Researcher: The target is the RRM domain of human negative elongation factor E: NTLYVYGEDMTPTLLRGAFSPFGNIIDLSMDPPRNCAFVTYEKMESADQAVAELNGTQVESVQLKVNIARK

The starting antibody Fv is: VH: EVQLLQSGAELVRPGALVKLSCKASGFTITDYAIHWVKQRPEQGLEWFGWIDPEYDFTIYDPKFQGKASITADTSSNTAYLQLSSLTSEDTAVYYCAGQDLDIKALVYWGQGTSVTVSS VL: DVLMTQTPLSLPVSLGDQASISCRSSQSYLSKSARDRLEWYLQKPGQSPKLLIYKISNRYSGVPDRFSGSGSGTDFTLKISRVEAEDLGVYYCFQTFFNSPTFGGGTKLEIK

Co-folded model of the target and the binder:
Amino acid sequence: NTLYVYGEDMTPTLLRGAFSPFGNIIDLSMDPPRNCAFVTYEKMESADQAVAELNGTQVESVQLKVNIARK
Amino acid sequence: EVQLLQSGAELVRPGALVKLSCKASGFTITDYAIHWVKQRPEQGLEWFGWIDPEYDFTIYDPKFQGKASITADTSSNTAYLQLSSLTSEDTAVYYCAGQDLDIKALVYWGQGTSVTVSS
Amino acid sequence: DVLMTQTPLSLPVSLGDQASISCRSSQSYLSKSARDRLEWYLQKPGQSPKLLIYKISNRYSGVPDRFSGSGSGTDFTLKISRVEAEDLGVYYCFQTFFNSPTFGGGTKLEIK
Repeated sequence: NTLYVYGEDMTPTLLRGAFSPFGNIIDLSMDPPRNCAFVTYEKMESADQAVAELNGTQVESVQLKVNIARK
Repeated sequence: EVQLLQSGAELVRPGALVKLSCKASGFTITDYAIHWVKQRPEQGLEWFGWIDPEYDFTIYDPKFQGKASITADTSSNTAYLQLSSLTSEDTAVYYCAGQDLDIKALVYWGQGTSVTVSS
Repeated sequence: DVLMTQTPLSLPVSLGDQASISCRSSQSYLSKSARDRLEWYLQKPGQSPKLLIYKISNRYSGVPDRFSGSGSGTDFTLKISRVEAEDLGVYYCFQTFFNSPTFGGGTKLEIK
């Protein structure tokens, strides 16, 4: 239920705005030097929906790649 | 002392599967992104995917989704490329390249692995 | 996908000439920090590609100062002030403006 999110110049505000419509976010962490973040939803369905809706899309000036984190 | 050393040439039949390796020495692969680039005979360079070995995260060019599988083994400091359902279109030299996280460019290149798919 | 168009496809020169290679992208990139993610690579015959220029105009370590890069928006140029024999090969531009990087088609620098 954790997503790996890749994108240039992501901010916590951008991530919460883009990902909160799909469900309750219980954790958000970022690794800015690697241009990535991890978003954890309470429910797996929310994670699946977020991948389907956001992967490959542009939010503001940020092109997002989103997938289920393997770890 | 710094290098990416790729596995040897492969001669395989259509429909086969091949797994190529890309071993780093002189640096730790988790400090880089590892990109894979295809070059068909007498053709240009074609990027098709990369992996972040620290997080085991991959991005593929959509044209290669399902064809290529990129993985990494951090304990052996080696990245891997698996190509499946090989056809003559897959005959090419395959390069791995390390992307520096600061300058964001492909600073280290392997010597390339030639894959020949013949019927 | 972003298409990178290089011109010319073949550039015959005499040693000592100045050479100029053009690269144009089909899109201008969206993010300010990714706006300059354009690189140049040289692939000499029988060798792997080597990085020459990153972030439009920065020479990588060990690259001679006769190489220079410039450009902005969708138009980028690599110049070689005095071509030497070791400069012969195929030059590629490479964009990482977006998450799916692409190479240009290549420009072969050769003796006329």

Modeller: None of these binders has been made or tested, so every structure and binding effect is a prediction.

Researcher: Numbering each chain sequentially, the first trial changes heavy-chain glutamate 54 to lysine and light-chain asparagine 99 to glycine. Glu54 rests against target Arg34, and Asn99 against target Gln63 and Lys65. How does affinity compare with the starting design, our parent?

Modeller: Predicted affinity is roughly unchanged, so the parent stays. Lys54 forms a salt bridge with target Asp31 but sits near the like-charged Arg34, while Gly99 has no steady contact. Gains and losses may cancel.

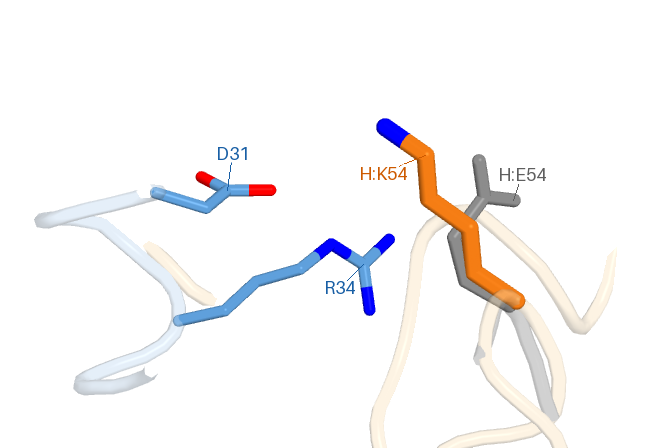
Heavy-chain glutamate 54 to lysine beside target Asp31 and Arg34, with the old side chain gray, the new one orange and target residues blue. Here and below, any dashes link polar atoms that lie close in one sampled model; the description keeps to bonds found in a majority of the models.

Researcher: Heavy-chain Thr28 has no steady target contact, and heavy-chain Leu101 lies against target Arg34. If we introduce threonine 28 to serine and leucine 101 to phenylalanine, should we expect improvement?

Modeller: No meaningful change is expected, and neither is kept. Ser28 stays out of contact, and Phe101 meets the same arginine, apparently doing much the same job as leucine.

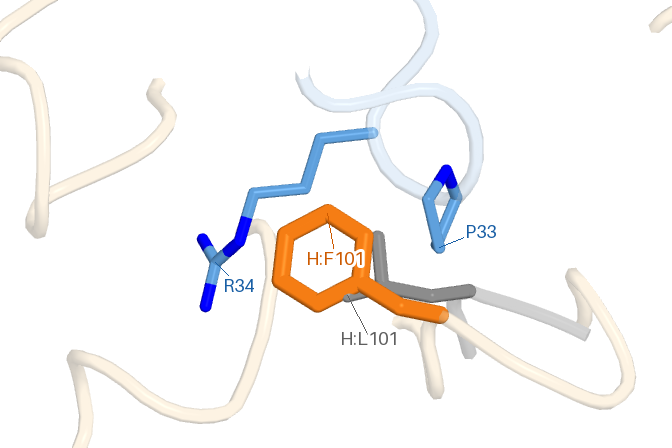
Heavy-chain leucine 101 to phenylalanine, with target Pro33 and Arg34.

Researcher: Does affinity improve with heavy-chain isoleucine 103 to lysine and light-chain leucine 30 to valine? Ile103 has no regular partner, while Leu30 leans on target Gln58.

Modeller: No, modelled affinity is steady, and the parent stands. Lys103 finds no partner either, and the shorter Val30 leaves Gln58 and just grazes target Ser61. The Gln58 contact seems to matter little.

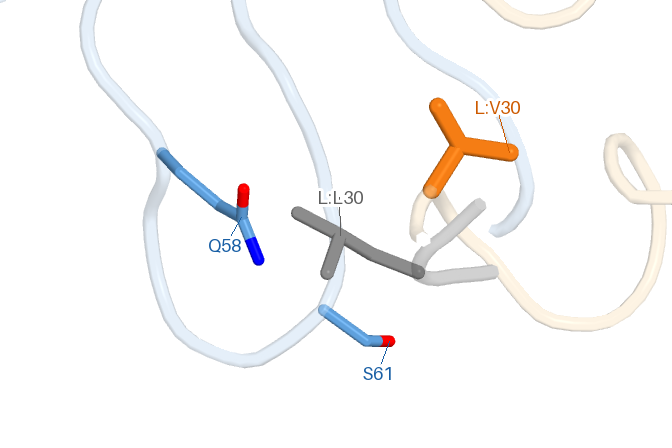
Light-chain leucine 30 to valine, with target Gln58 and Ser61.

Researcher: Light-chain Phe98 and Asn99 both touch target Gln63, and Asn99 also touches Lys65. Claim: phenylalanine 98 to histidine with asparagine 99 to glycine makes a better binder. Agree or disagree?

Modeller: Disagree; it is predicted to be about equal, so we keep the parent. Neither new residue holds a steady contact. The old ones may contribute little, or new packing elsewhere, on target Arg70 and Asp9, may compensate.

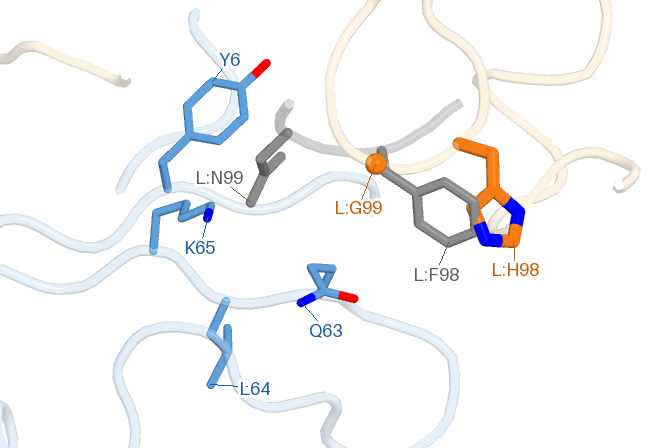
Light-chain asparagine 99 to glycine and phenylalanine 98 to histidine, with target Tyr6, Gln63, Leu64 and Lys65.

Researcher: Imagine heavy-chain tyrosine 55 to aspartate with light-chain serine 31 to isoleucine. Tyr55 nestles among target Tyr4, Asp31, Arg34, Cys36 and Phe38 and hydrogen-bonds to that Asp31. Ser31 hydrogen-bonds to target Asp9. How does affinity compare?

Modeller: Predicted affinity is far lower, and both are discarded. No reliable bound arrangement emerges, so I can only infer the cause. Aspartate would remove a ring from a largely nonpolar patch and bring negative charge near target Asp31, while isoleucine cannot replace serine's hydrogen bond.

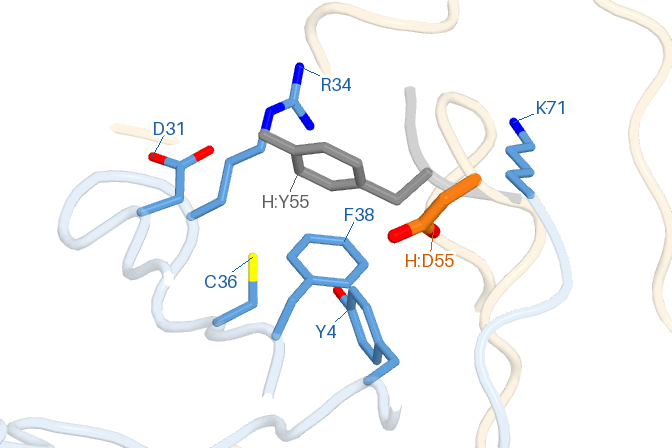
Heavy-chain tyrosine 55 to aspartate, with target Tyr4, Asp31, Arg34, Cys36, Phe38 and Lys71.

Researcher: Should we expect improvement from heavy-chain alanine 33 to isoleucine and phenylalanine 57 to valine, plus light-chain asparagine 99 to glycine? Ala33 has no steady contact, Phe57 touches target Tyr4 and Asn67, and Asn99 touches target Gln63 and Lys65.

Modeller: Yes, improvement is expected, and this becomes the parent. Val57 sits against target Tyr4 and Ala69, while Ile33 brushes Arg34 and Gly99 brushes Gln63 and Lys65. The binder shifts, giving up a few contacts but bringing heavy-chain Trp50 and Asp52 onto target Tyr4, with a hydrogen bond from Asp52. The smaller valine may allow that seating, though no mutation is isolated.

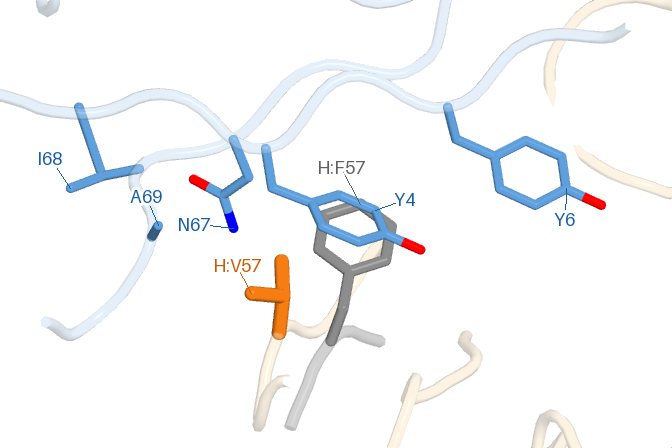
Heavy-chain phenylalanine 57 to valine, with target Tyr4, Tyr6, Asn67, Ile68 and Ala69.

Researcher: Does affinity improve with heavy-chain leucine 101 to phenylalanine and light-chain phenylalanine 98 to tryptophan? Leu101 still lies against target Arg34, and Phe98 now only skims target Gln63.

Modeller: Yes, predicted affinity improves, and both enter the parent. Phe101 stays on Arg34, Trp98 settles against Gln63, and heavy-chain Ile33 reaches target Tyr6. The larger indole plausibly closes a gap. Phe101 showed no benefit earlier, but that was in a different background, so the credit remains shared.

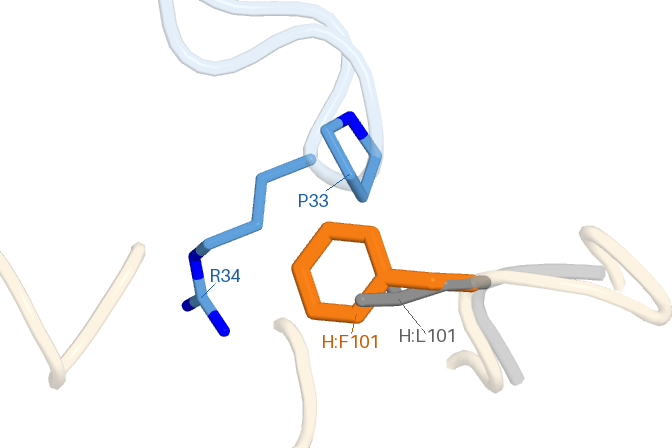
Heavy-chain leucine 101 to phenylalanine, with target Pro33 and Arg34.

Researcher: Claim: heavy-chain aspartate 31 to glutamine, tyrosine 55 to phenylalanine and valine 57 to methionine give a better binder. Heavy-chain Asp31 grazes target Arg34. Tyr55 touches target Tyr4, Cys36 and Phe38 and hydrogen-bonds to target Asp31, and Val57 touches target Tyr4 and Ala69.

Modeller: Disagree; it is predicted to bind far worse and is dropped. Gln31 has no steady contact. Phe55 touches target Arg34, Cys36 and Phe38 but loses Tyr4 and the hydrogen bond. Met57 adds target Asn67 and Ile68, yet heavy-chain Asp52 stops packing against Tyr4. The missing hydroxyl is one suspect, and methionine's bulk another.

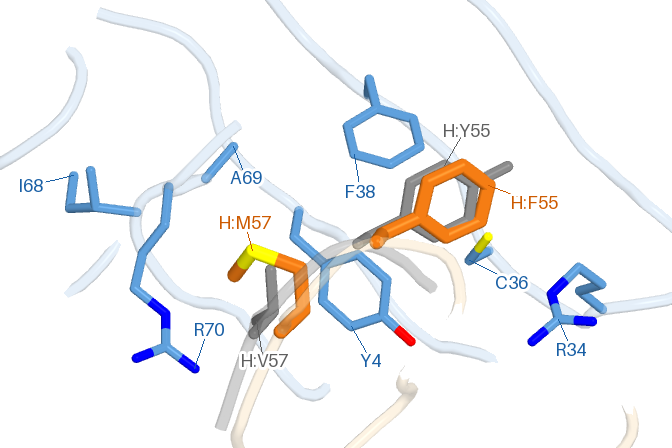
Heavy-chain tyrosine 55 to phenylalanine and valine 57 to methionine, with target Tyr4, Arg34, Cys36, Phe38, Ile68, Ala69 and Arg70.

Researcher: Imagine heavy-chain tyrosine 32 to phenylalanine with light-chain glycine 99 to threonine. Tyr32 makes glancing contact with target Arg34, as Gly99 does with target Gln63 and Lys65. How does affinity compare?

Modeller: Computed affinity is lower, so the parent stays. Phe32 behaves like the tyrosine. Thr99 hydrogen-bonds to the backbone of target Gly56, but light-chain Ser33 and Arg37 lose their hydrogen bonds to target Asp9 and Tyr6. The new contact may come at the expense of the neighbouring loop.

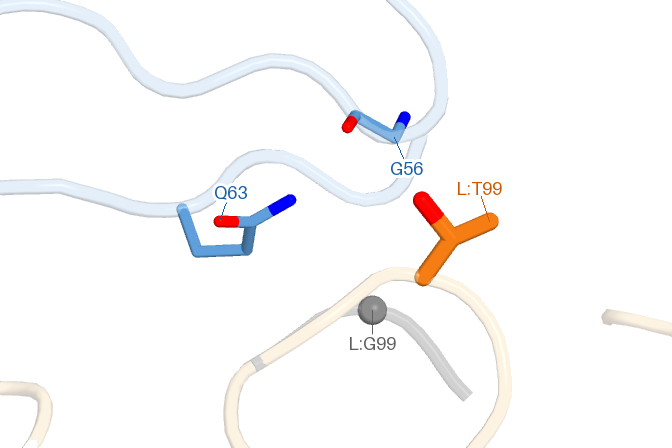
Light-chain glycine 99 to threonine, with target Gly56 and Gln63.

Researcher: Heavy-chain Val57 touches target Tyr4 and Ala69, and light-chain Phe97 and Trp98 both rest on target Gln63. Should we expect improvement from valine 57 to phenylalanine, phenylalanine 97 to glycine and tryptophan 98 to phenylalanine?

Modeller: No, a decline is expected, and none is kept. Phe57 retains only Tyr4, and both light-chain positions let go of the target. The binder shifts, and heavy-chain Trp50 and Asp52 lose their packing on target Tyr4, as does Ile33 on target Tyr6. That fits a preference for a small residue at 57, although the light-chain losses could also explain the decline.

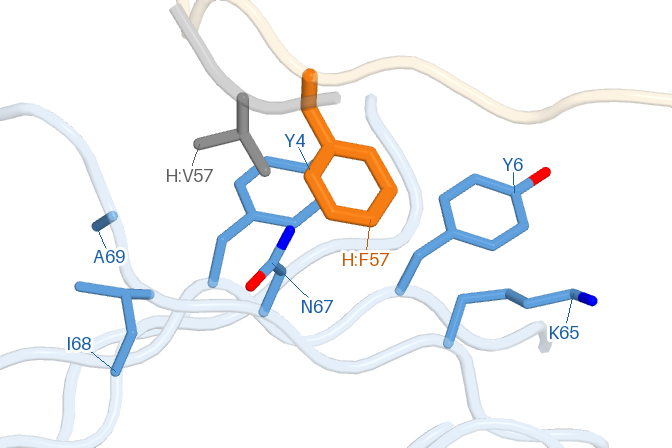
Heavy-chain valine 57 to phenylalanine, with target Tyr4, Tyr6, Lys65, Asn67, Ile68 and Ala69.

Researcher: Does affinity improve with heavy-chain aspartate 31 to glutamate and tyrosine 55 to histidine, plus light-chain arginine 37 to histidine? Heavy-chain Asp31 grazes target Arg34, and Tyr55 holds target Tyr4, Asp31, Cys36 and Phe38. Arg37 hydrogen-bonds to target Tyr6 and forms a salt bridge with target Glu8.

Modeller: No, predicted affinity drops, and the parent stands. Glu31 still only grazes Arg34. His55 keeps Tyr4 and Phe38 but loses Cys36 and the hydrogen bond. His37 hydrogen-bonds to Glu8, without the salt bridge or the Tyr6 bond. Both histidines are probably too short to replace what was there.

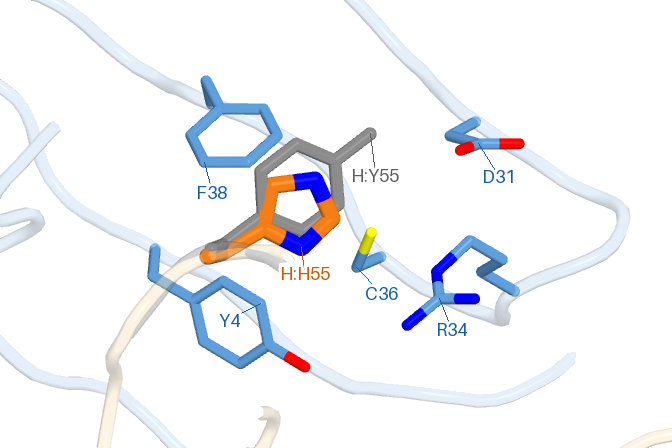
Heavy-chain tyrosine 55 to histidine, with target Tyr4, Asp31, Arg34, Cys36 and Phe38.

Researcher: Heavy-chain Ile33 sits on target Tyr6, and light-chain Gly99 skims target Gln63 and Lys65. Claim: isoleucine 33 to phenylalanine with glycine 99 to tyrosine beats the parent.

Modeller: Disagree; modelled binding is worse, so neither is kept. Phe33 stays on Tyr6 and Tyr99 reaches target Gly56 and Lys65, but heavy-chain Trp50 comes off target Tyr4. The added bulk may disturb how the binder sits.

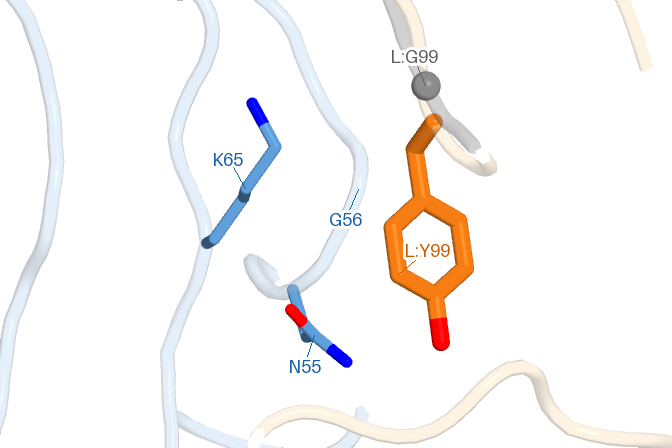
Light-chain glycine 99 to tyrosine, with target Asn55, Gly56 and Lys65.

Researcher: Imagine heavy-chain isoleucine 33 to phenylalanine paired with heavy-chain tyrosine 55 to aspartate. Ile33 touches target Tyr6, and Tyr55 contacts target Tyr4, Asp31, Cys36 and Phe38. How does affinity compare?

Modeller: Predicted affinity is far lower, and the pair is dropped. The complex has no dependable arrangement. Both trials with Asp55 end this way, whereas Phe33 still docked in the previous trial, which points toward losing the tyrosine as the main cause.

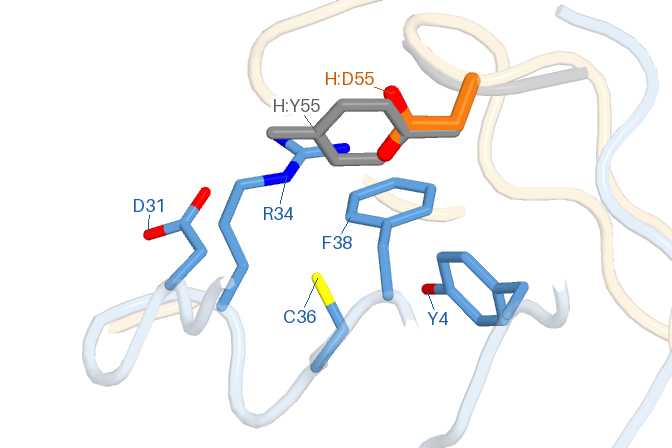
Heavy-chain tyrosine 55 to aspartate, with target Tyr4, Asp31, Arg34, Cys36 and Phe38.

Researcher: Should we expect improvement from heavy-chain aspartate 52 to asparagine and light-chain tryptophan 98 to tyrosine? Asp52 packs against and hydrogen-bonds to target Tyr4, and forms a salt bridge with target Arg34. Trp98 rests on target Gln63.

Modeller: No, a large decline is expected, so the parent stays. Tyr98 keeps Gln63, but the neutral Asn52 retains only the hydrogen bond. Heavy-chain Asp31 picks up a salt bridge to Arg34 without rescuing the design, which suggests that the charge is needed at 52 specifically.

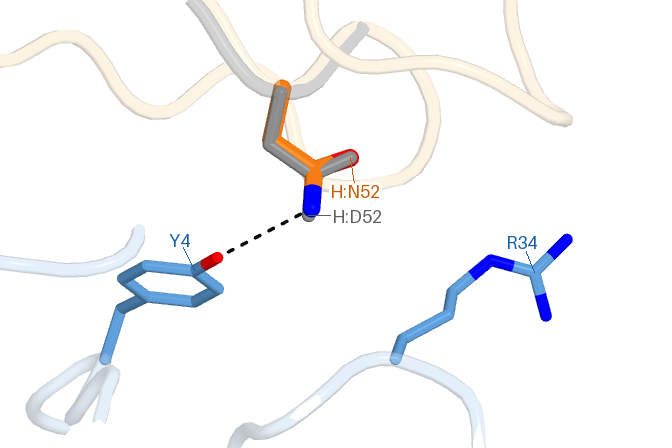
Heavy-chain aspartate 52 to asparagine, with target Tyr4 and Arg34.

Researcher: Does affinity improve with heavy-chain glutamate 54 to lysine and threonine 58 to serine? Glu54 lies against target Arg34, and the backbone of Thr58 hydrogen-bonds to target Asn67.

Modeller: Yes, computed affinity improves, making this the parent. Ser58 keeps the backbone bond. Lys54 forms a salt bridge with target Asp31 while still touching the like-charged Arg34. That bridge may help, but it also appeared in the first trial without a net gain, so the background or the serine may matter too.

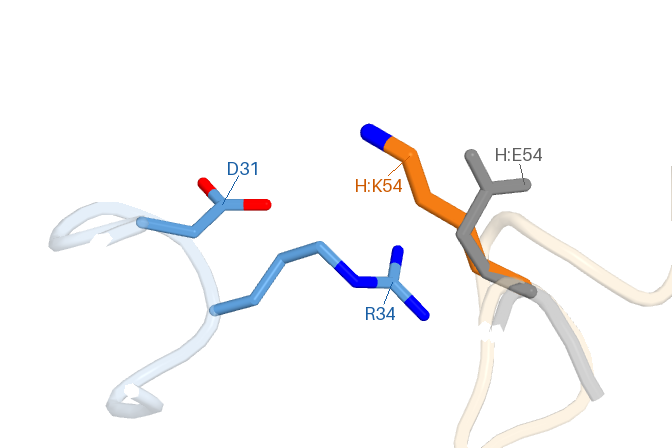
Heavy-chain glutamate 54 to lysine, with target Asp31 and Arg34.

Researcher: Claim: heavy-chain lysine 54 to leucine, with light-chain phenylalanine 97 to leucine and tryptophan 98 to phenylalanine, gives a better binder. Lys54 pairs with target Asp31 and touches target Arg34. Both aromatics rest on target Gln63, and the Phe97 backbone hydrogen-bonds to target Lys65.

Modeller: Disagree; it is predicted to be about equal, and the parent stands. Leu54 keeps Arg34, shedding both the salt bridge and the repulsion. Leu97 and Phe98 only brush target Gln58 and Gln63. New light-chain bonds may compensate: a salt bridge from Arg35 to target Asp9, and a backbone hydrogen bond from Gly99 to target Lys65.

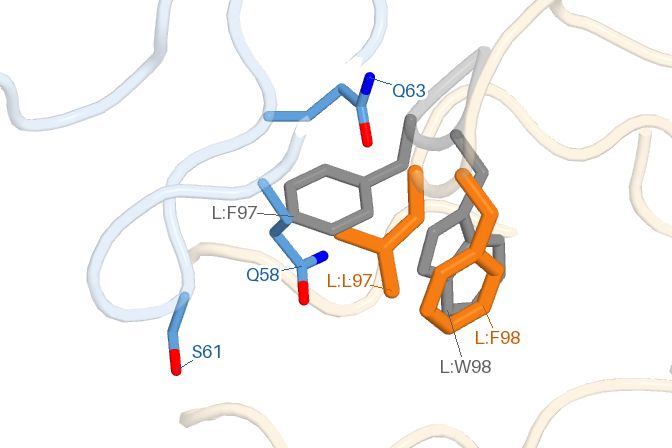
Light-chain phenylalanine 97 to leucine and tryptophan 98 to phenylalanine, with target Gln58, Ser61 and Gln63.

Researcher: Which design is best overall?

Modeller: The one carrying heavy-chain Ile33, Lys54, Val57, Ser58 and Phe101 with light-chain Trp98 and Gly99. It is predicted to bind far better than the start, with moderate confidence in its interface. Its sequence is: VH: EVQLLQSGAELVRPGALVKLSCKASGFTITDYIIHWVKQRPEQGLEWFGWIDPKYDVSIYDPKFQGKASITADTSSNTAYLQLSSLTSEDTAVYYCAGQDFDIKALVYWGQGTSVTVSS VL: DVLMTQTPLSLPVSLGDQASISCRSSQSYLSKSARDRLEWYLQKPGQSPKLLIYKISNRYSGVPDRFSGSGSGTDFTLKISRVEAEDLGVYYCFQTFWGSPTFGGGTKLEIK

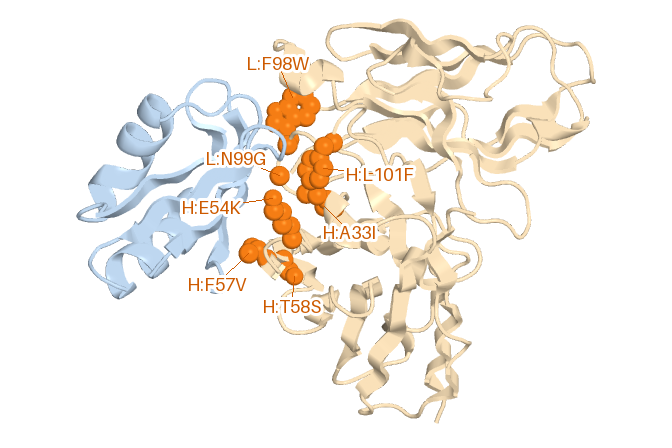
The final complex, with the target pale blue, the binder pale orange and side chains that differ from the start as orange spheres.

Researcher: What does this target want from a binder?

Modeller: The predictions favor a heavy-chain grip on the strands around target Tyr4, though every inference comes from combined mutations. Tyr55 supplies a ring for target Tyr4, Cys36 and Phe38 and a hydroxyl for target Asp31, while Asp52 supplies a negative charge for target Arg34. Compact Val57 and Ile33 accompany the seating of Trp50 against target Tyr4 and Tyr6. On the light chain, they favor Arg37's long positive side chain for target Glu8, and glycine at 99 over threonine or tyrosine. Heavy-chain 54 and 101 and light-chain 97 and 98 look more tolerant. Avoid replacing Tyr55, neutralizing Asp52, or adding bulk that gains local contacts while loosening the hold on target Tyr4.